Biochemist: This site on the YcfA family protein mixes charged side chains with exposed aromatic and aliphatic ones. How does a helical minibinder cover the greasy parts without stranding polar groups away from water?

The target is: MIFYKLIPLKYREVVRALANLGFEMKPKKGTSHEQWIKKEDGHKWVVTVDKSHAPFSRDLIKSMAKQAGMSAKRFHSLCKGTISCDEVLADGLSRD

The starting binder is: NPLSFETEEELQKYVIKEYRKMQKKITDILDKLIAEGKPKTTEEYIKGLDELYKIYLPAFMKIIIKAIKAYEKEQKKLANQ

Here is the predicted structure of the unmutated complex.
Amino acid sequence: MIFYKLIPLKYREVVRALANLGFEMKPKKGTSHEQWIKKEDGHKWVVTVDKSHAPFSRDLIKSMAKQAGMSAKRFHSLCKGTISCDEVLADGLSRD
Amino acid sequence: NPLSFETEEELQKYVIKEYRKMQKKITDILDKLIAEGKPKTTEEYIKGLDELYKIYLPAFMKIIIKAIKAYEKEQKKLANQ
Repeated sequence: MIFYKLIPLKYREVVRALANLGFEMKPKKGTSHEQWIKKEDGHKWVVTVDKSHAPFSRDLIKSMAKQAGMSAKRFHSLCKGTISCDEVLADGLSRD
Repeated sequence: NPLSFETEEELQKYVIKEYRKMQKKITDILDKLIAEGKPKTTEEYIKGLDELYKIYLPAFMKIIIKAIKAYEKEQKKLANQ
């Protein structure tokens, strides 16, 4: 899959996308990983996000996408589409 | 001691390292708020995250701009050899 050579996902990109998809973060204390939960049509979807591993690379993107019930390509595109201001600023830092 | 990068890979590794430092500062503050029973909702969590990015992102951007300029200086030096 060619898309697995693409830009890593930042924590903010992932959690904003999950929120837009209807996931809610389970309140918890004293841990670096967090659970994002969505209940739909009798199914419970749980995406585990370990914020200490951001920016998230290929394998973590694939894992979170599977947990969210979608392809890694779609998940990546949704995450990149939810942080336009930060993406523009990050791209500006990559330029001359 | 001087900041220098000969390859794009070295620059990218540095940028990721500095991003992780900033992200850790932000998430440590959010984790402390969660331990205090805040935020109450996912919307409040996302809003808090956005507010913290407004505070910390400018300093991160200054660091990355300096790193890019150091990389460009080294590339110009190498091109003149």

Structural biologist: Its first helix runs past target Tyr11, Lys51 and Pro55, while its second meets Arg12, Arg16, Met25 and Trp36. All structures and outcomes here are computed, with no experiment behind them. Each mutant is made from and compared with the reference, meaning the best design so far, and mutations always refer to the binder.

Biochemist: True or false: p.Gln23Phe + p.Ile65Val boosts affinity.

Structural biologist: False; predicted affinity falls. In the reference, binder Gln23 in helix 1 rests against target Tyr11, while binder Ile65 in helix 2 makes no consistent contact. The mutant cannot be placed reliably on the target. Phenylalanine may be too bulky there, but the two effects cannot be separated.

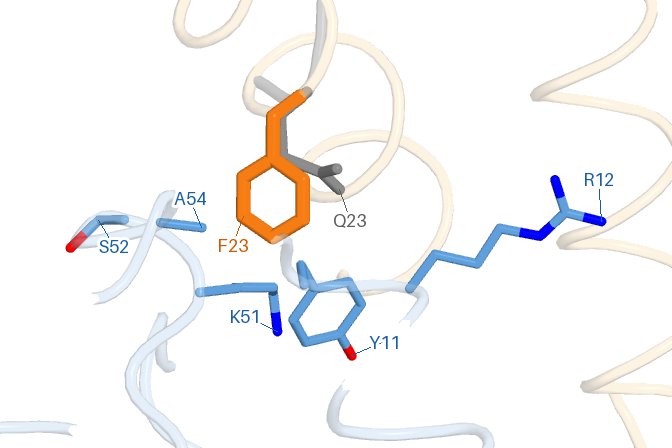
Mutation p.Gln23Phe is overlaid on the reference pose near target Tyr11 and Lys51, with the old side chain gray, the new orange and target residues blue. Each close-up shows one of several predicted models, with close polar atoms joined by dashes; the description keeps to bonds found in a majority of the models.

Biochemist: Does p.Tyr53Glu improve binding?

Structural biologist: Yes, predicted binding improves greatly. Binder Tyr53 in helix 2 lies against target Arg12. Glutamate keeps that contact and adds salt bridges to target Lys10 and Arg12, so a negative charge probably suits this basic patch. Binder Leu11 and Val15 also gain contact with target Leu6, and Val15 with target Ile7. This becomes the reference.

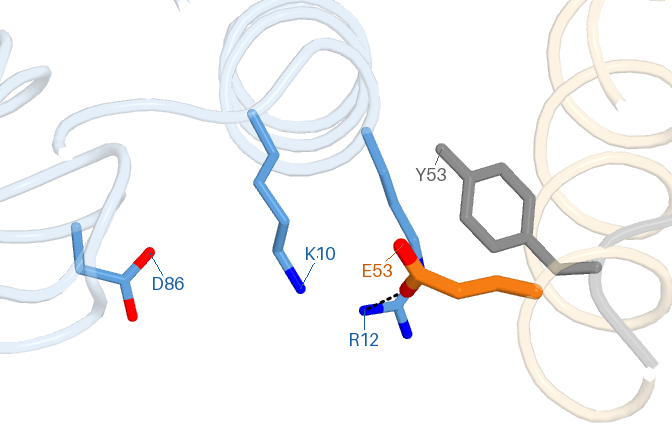
Mutation p.Tyr53Glu is shown with target Lys10 and Arg12.

Biochemist: Is p.Ile16Tyr + p.Tyr45Leu worse at binding than the reference?

Structural biologist: Yes, it is predicted to be far worse. Binder Ile16 in helix 1 touches target Pro55. Binder Tyr45 in helix 2 hydrogen-bonds to target Tyr11 and Glu34 and lies against Met25. The mutant has no dependable pose. Leucine cannot make those hydrogen bonds, and tyrosine may crowd the proline; either could be responsible.

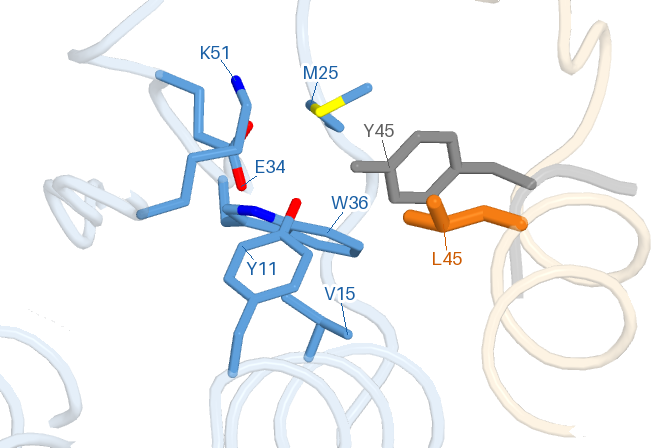
Mutation p.Tyr45Leu is shown among target Tyr11, Met25, Glu34 and Trp36.

Biochemist: What would you expect p.Gln12Lys + p.Ile16Leu to do to binding strength?

Structural biologist: Probably nothing; the prediction is about level. In helix 1, position 12 still touches target Leu6, while position 16 moves from target Pro55 to Pro8. Binder Tyr19 and Arg20 lose hydrogen bonds to the target backbone, but helix 2 gains contacts with target Glu24 and Trp36. These changes may cancel, and neither mutation is kept.

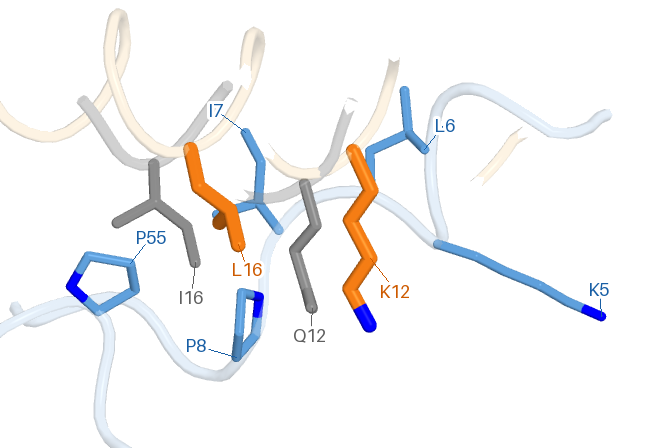
Mutations p.Gln12Lys + p.Ile16Leu appear beside target Leu6, Pro8 and Pro55.

Biochemist: With p.Ile64Val, would the complex be more or less stable?

Structural biologist: About equally stable, as modelled. Binder Ile64 in helix 2 only grazes target Phe3, whereas the smaller valine settles against it. That contact brings no clear advantage here, so the reference stands.

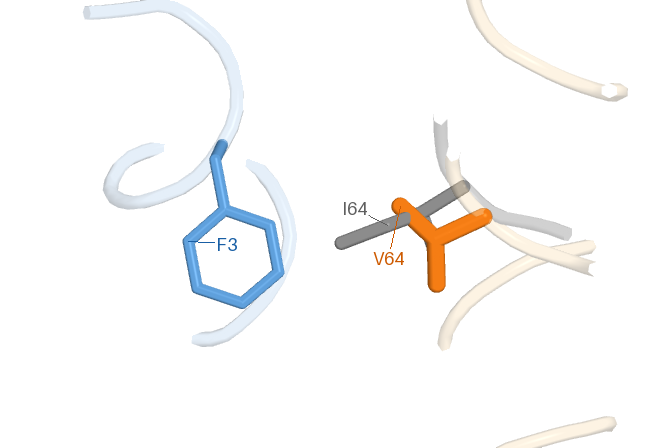
Mutation p.Ile64Val is shown beside target Phe3.

Biochemist: True or false: p.Glu53Arg raises affinity.

Structural biologist: False; computed affinity drops sharply. Binder Glu53 pairs with target Lys10 and Arg12, and with arginine no convincing arrangement emerges. Placing a positive charge beside these basic residues probably turns attraction into repulsion.

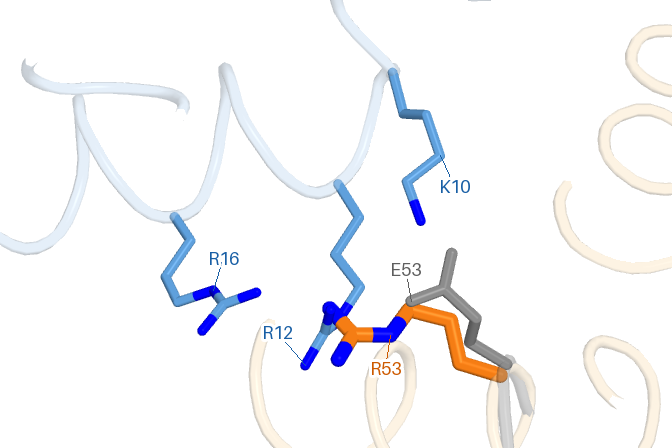
Mutation p.Glu53Arg is overlaid on the reference pose near target Lys10, Arg12 and Arg16.

Biochemist: Does p.Asp50Gln improve binding?

Structural biologist: No, it makes predicted binding much worse. Binder Asp50 in helix 2 forms a salt bridge with target Arg12, which glutamine scarcely reaches. Binder Tyr45 also loses its hydrogen bond to target Glu34, and binder Ile68 its contact with target Ile2. A longer, neutral amide seems a poor substitute for the carboxylate.

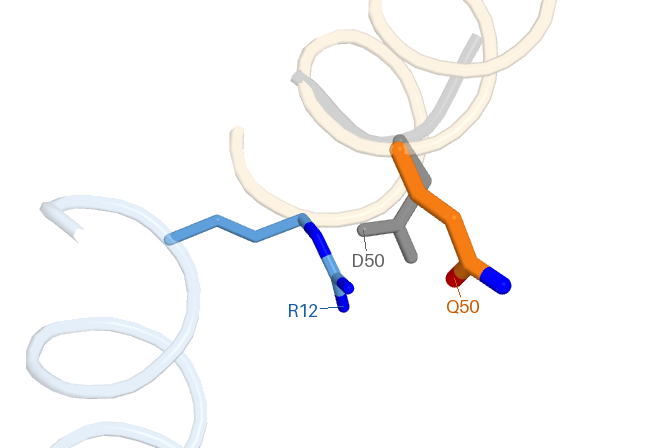
Mutation p.Asp50Gln appears beside target Arg12.

Biochemist: Is p.Thr42Tyr a poorer binder than the reference?

Structural biologist: Yes, far poorer in the prediction. Binder Thr42 in helix 2 hydrogen-bonds to the backbone of target Met25 and nestles against Trp36. The mutant's placement is uncertain. Tyrosine also has a hydroxyl, but carries it on a long ring that probably cannot fit so near the target backbone.

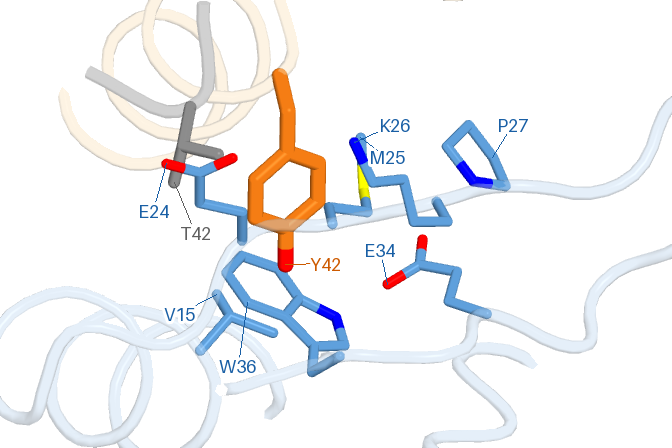
Mutation p.Thr42Tyr is overlaid on the reference pose near target Glu24, Met25 and Trp36.

Biochemist: What effect would you expect from p.Tyr19Arg + p.Asp50Ser?

Structural biologist: Much weaker predicted binding. Binder Tyr19 in helix 1 contacts target Ile7, Lys10, Ala54 and Pro55 and hydrogen-bonds to the Tyr11 backbone, while binder Asp50 pairs with target Arg12. The mutant lacks both the ring and the acid and finds no credible pose, so this pair cannot tell us which loss matters more.

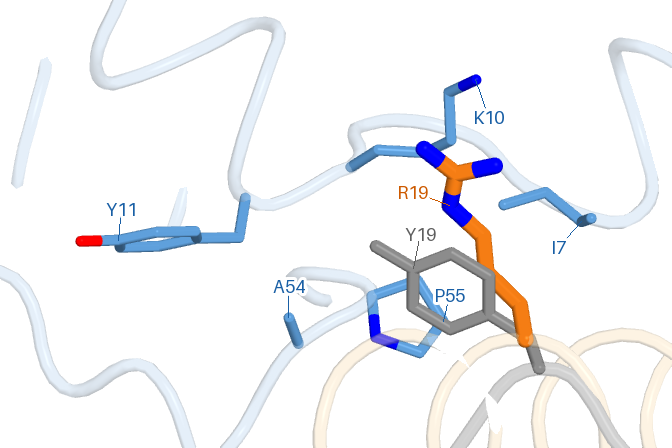
Mutation p.Tyr19Arg is overlaid on the reference pose near target Lys10, Tyr11 and Pro55.

Biochemist: Would p.Pro39Ile + p.Ile64Val make the complex more or less stable?

Structural biologist: More stable, by prediction, and both mutations enter the reference. Binder Val64 again sits against target Phe3, while loop position 39 makes no lasting target contact before or after. Binder Tyr19 loses contact with target Ala54, and binder Tyr45 its bond to target Glu34. Since valine alone is neutral, the loop change seems to contribute, perhaps jointly with it, but the contacts do not explain how.

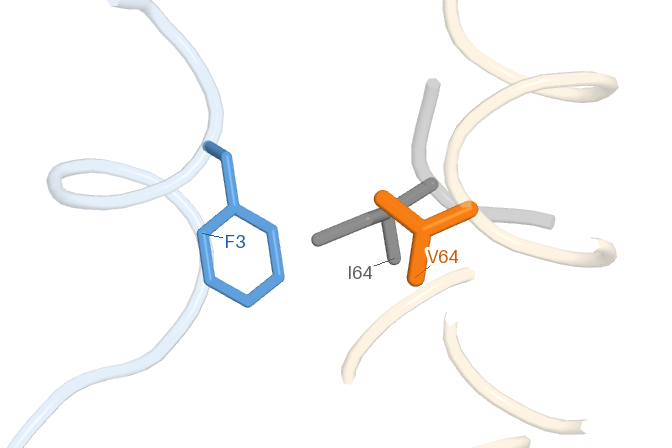
Mutation p.Ile64Val appears with target Phe3.

Biochemist: True or false: p.Tyr45Ile + p.Glu53Tyr increases affinity.

Structural biologist: False; modelled affinity falls steeply. Binder Tyr45 hydrogen-bonds to target Tyr11, and binder Glu53 forms a salt bridge with target Arg12. The replacements remove that hydroxyl and that charge, and no reliable complex results. Both losses could contribute.

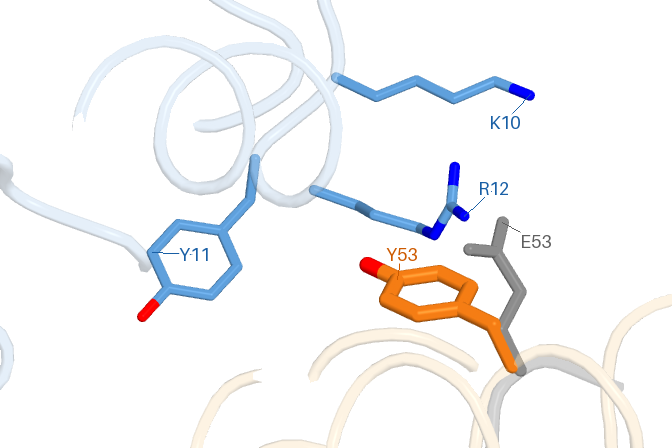
Mutation p.Glu53Tyr is overlaid on the reference pose near target Lys10, Tyr11 and Arg12.

Biochemist: Does p.Asp50Leu help binding?

Structural biologist: No, predicted binding is far worse. In this reference, binder Asp50 bridges target Arg12 and Arg16; with leucine, the binder's position is unresolved. Leucine and glutamine differ in polarity yet both do badly, suggesting that the negative charge is what counts.

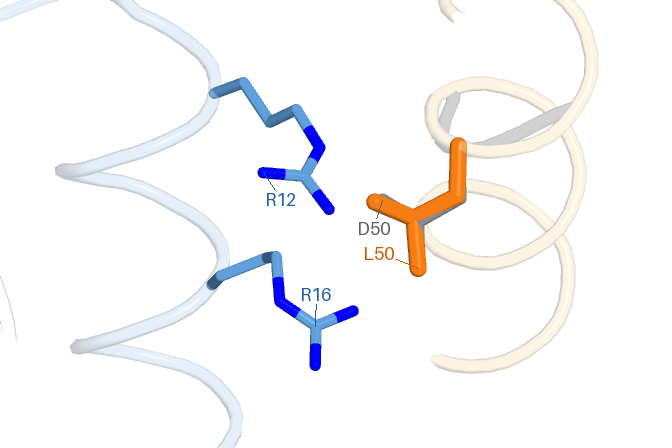
Mutation p.Asp50Leu is overlaid on the reference pose near target Arg12 and Arg16.

Biochemist: Is p.Ile34Lys + p.Tyr45Arg worse than the reference?

Structural biologist: Yes, computed binding is much weaker. Binder Ile34 in helix 1 only brushes target Met25 and Pro27, whereas binder Tyr45 bonds to target Tyr11 and lies against it and Met25. No trustworthy pose remains. Losing the ring is the likelier cause, though the lysine may share the blame.

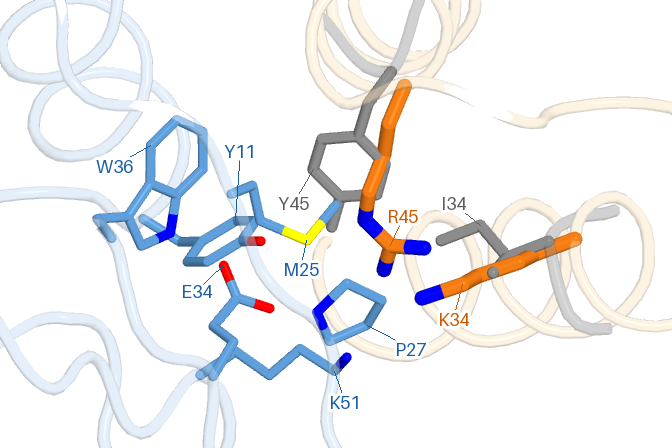
Mutations p.Ile34Lys + p.Tyr45Arg are overlaid on the reference pose near target Tyr11, Met25 and Pro27.

Biochemist: What should p.Ile46Trp do to binding strength, if anything?

Structural biologist: It is expected to weaken it severely. Binder Ile46 in helix 2 fits against Val15, Arg16 and Ala19 on a target helix, and the mutant has no well-defined placement. Tryptophan is also hydrophobic, but its broad indole is probably too large for the space between the helices.

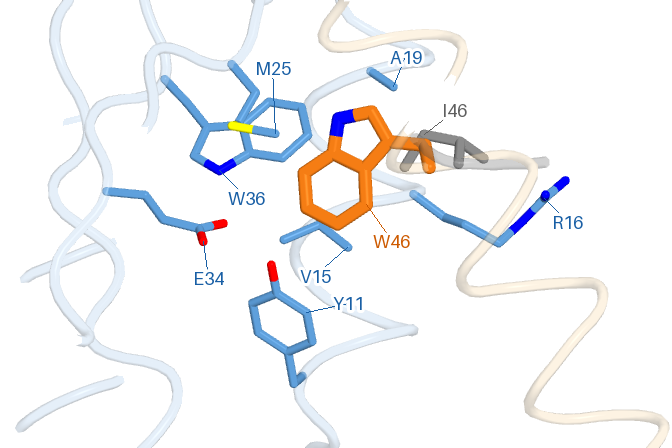
Mutation p.Ile46Trp is overlaid on the reference pose near target Val15, Arg16 and Ala19.

Biochemist: With p.Tyr19Asp + p.Ile34Lys, is the complex more or less stable?

Structural biologist: Far less stable, as predicted. Binder Tyr19 rests on target Lys10 and Pro55, while binder Ile34 is peripheral. The mutant cannot be positioned with confidence. Aspartate might attract the target lysine but cannot supply a ring's packing surface, although its effect is entangled with the change at 34.

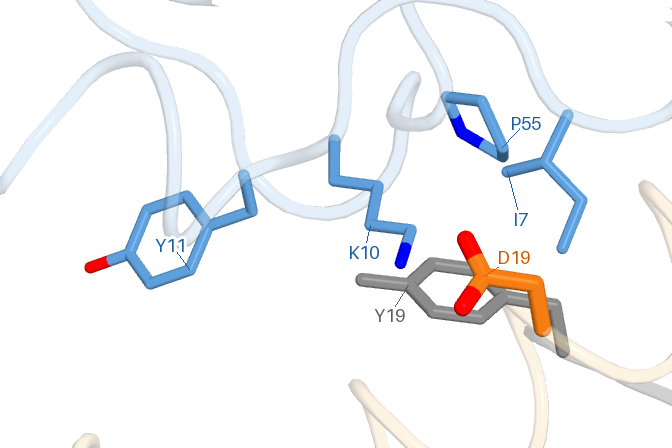
Mutation p.Tyr19Asp is overlaid on the reference pose near target Lys10 and Pro55.

Biochemist: True or false: p.Tyr19Arg alone boosts affinity.

Structural biologist: False; predicted affinity drops a long way. Like tyrosine, arginine touches target Lys10 and Pro55, but it brings a positive charge close to that lysine. The binder shifts, and its Gln12, Val15 and Ile16 lose their respective contacts with target Leu6, Ile7 and Pro55. A preference for an uncharged ring would fit both this and the aspartate mutant.

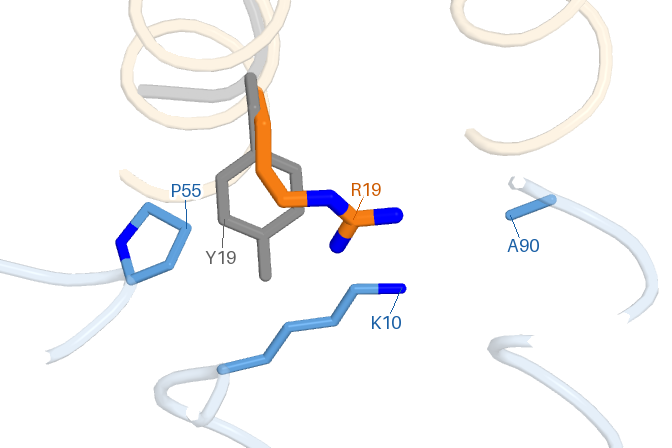
Mutation p.Tyr19Arg appears near target Lys10 and Pro55, with the reference binder overlaid on the mutant's pose.

Biochemist: Does p.Gln23Asn improve binding?

Structural biologist: Yes, predicted binding improves, and the mutation is kept. Binder Gln23 touches target Tyr11 and hydrogen-bonds to the Lys51 backbone. Asparagine, one methylene shorter, keeps the bond but gives up the Tyr11 contact, and binder Tyr19 regains contact with target Ala54. The shorter amide may let helix 1 seat more comfortably.

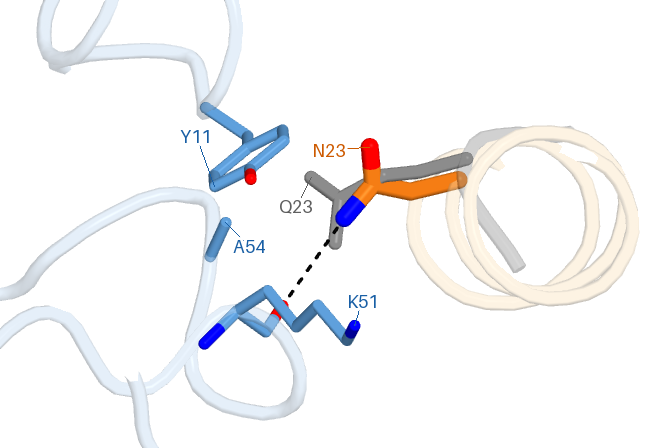
Mutation p.Gln23Asn is shown with target Tyr11, Lys51 and Ala54.

Biochemist: Which design ranks best overall?

Structural biologist: The one carrying p.Gln23Asn + p.Pro39Ile + p.Tyr53Glu + p.Ile64Val. It is predicted to bind far better than the start, with a confidently modelled interface.

Its sequence is: NPLSFETEEELQKYVIKEYRKMNKKITDILDKLIAEGKIKTTEEYIKGLDELEKIYLPAFMKIVIKAIKAYEKEQKKLANQ

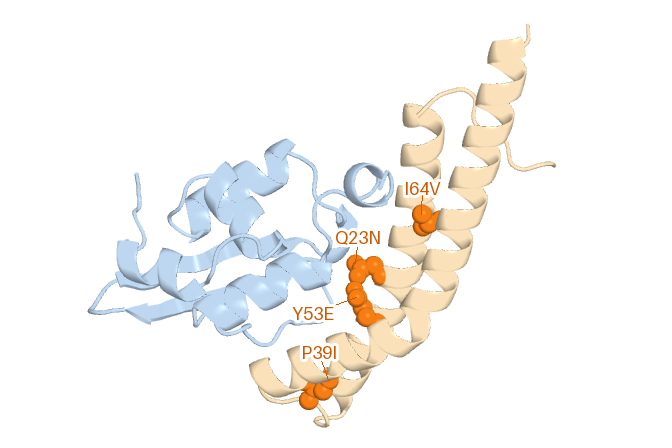
The whole complex shows the target in pale blue and the binder in pale orange, with side chains that differ from the start as orange spheres.

Biochemist: So what does this target want from a binder?

Structural biologist: The predictions favor acids at binder positions 50 and 53, facing the basic patch around target Arg12. They favor tyrosine at 19, against target Lys10 and Pro55, and a short amide at 23 for the target Lys51 backbone. Compact side chains suit 42 and 46: threonine to bond with the target Met25 backbone, and isoleucine to fit against the target helix. Binder Tyr45 offers both a ring and a hydroxyl to target Tyr11 and looks worth keeping, though that evidence comes only from double mutants.

Hydrophobic binder residues at 11, 15, 60, 61, 64 and 68 cover target Ile2, Phe3, Leu6 and Ile7, and valine at 64 is favored together with isoleucine at loop position 39. The predictions argue against positive charge at 19 or 53, removing the acid at 50, and large aromatic rings at 42 or 46.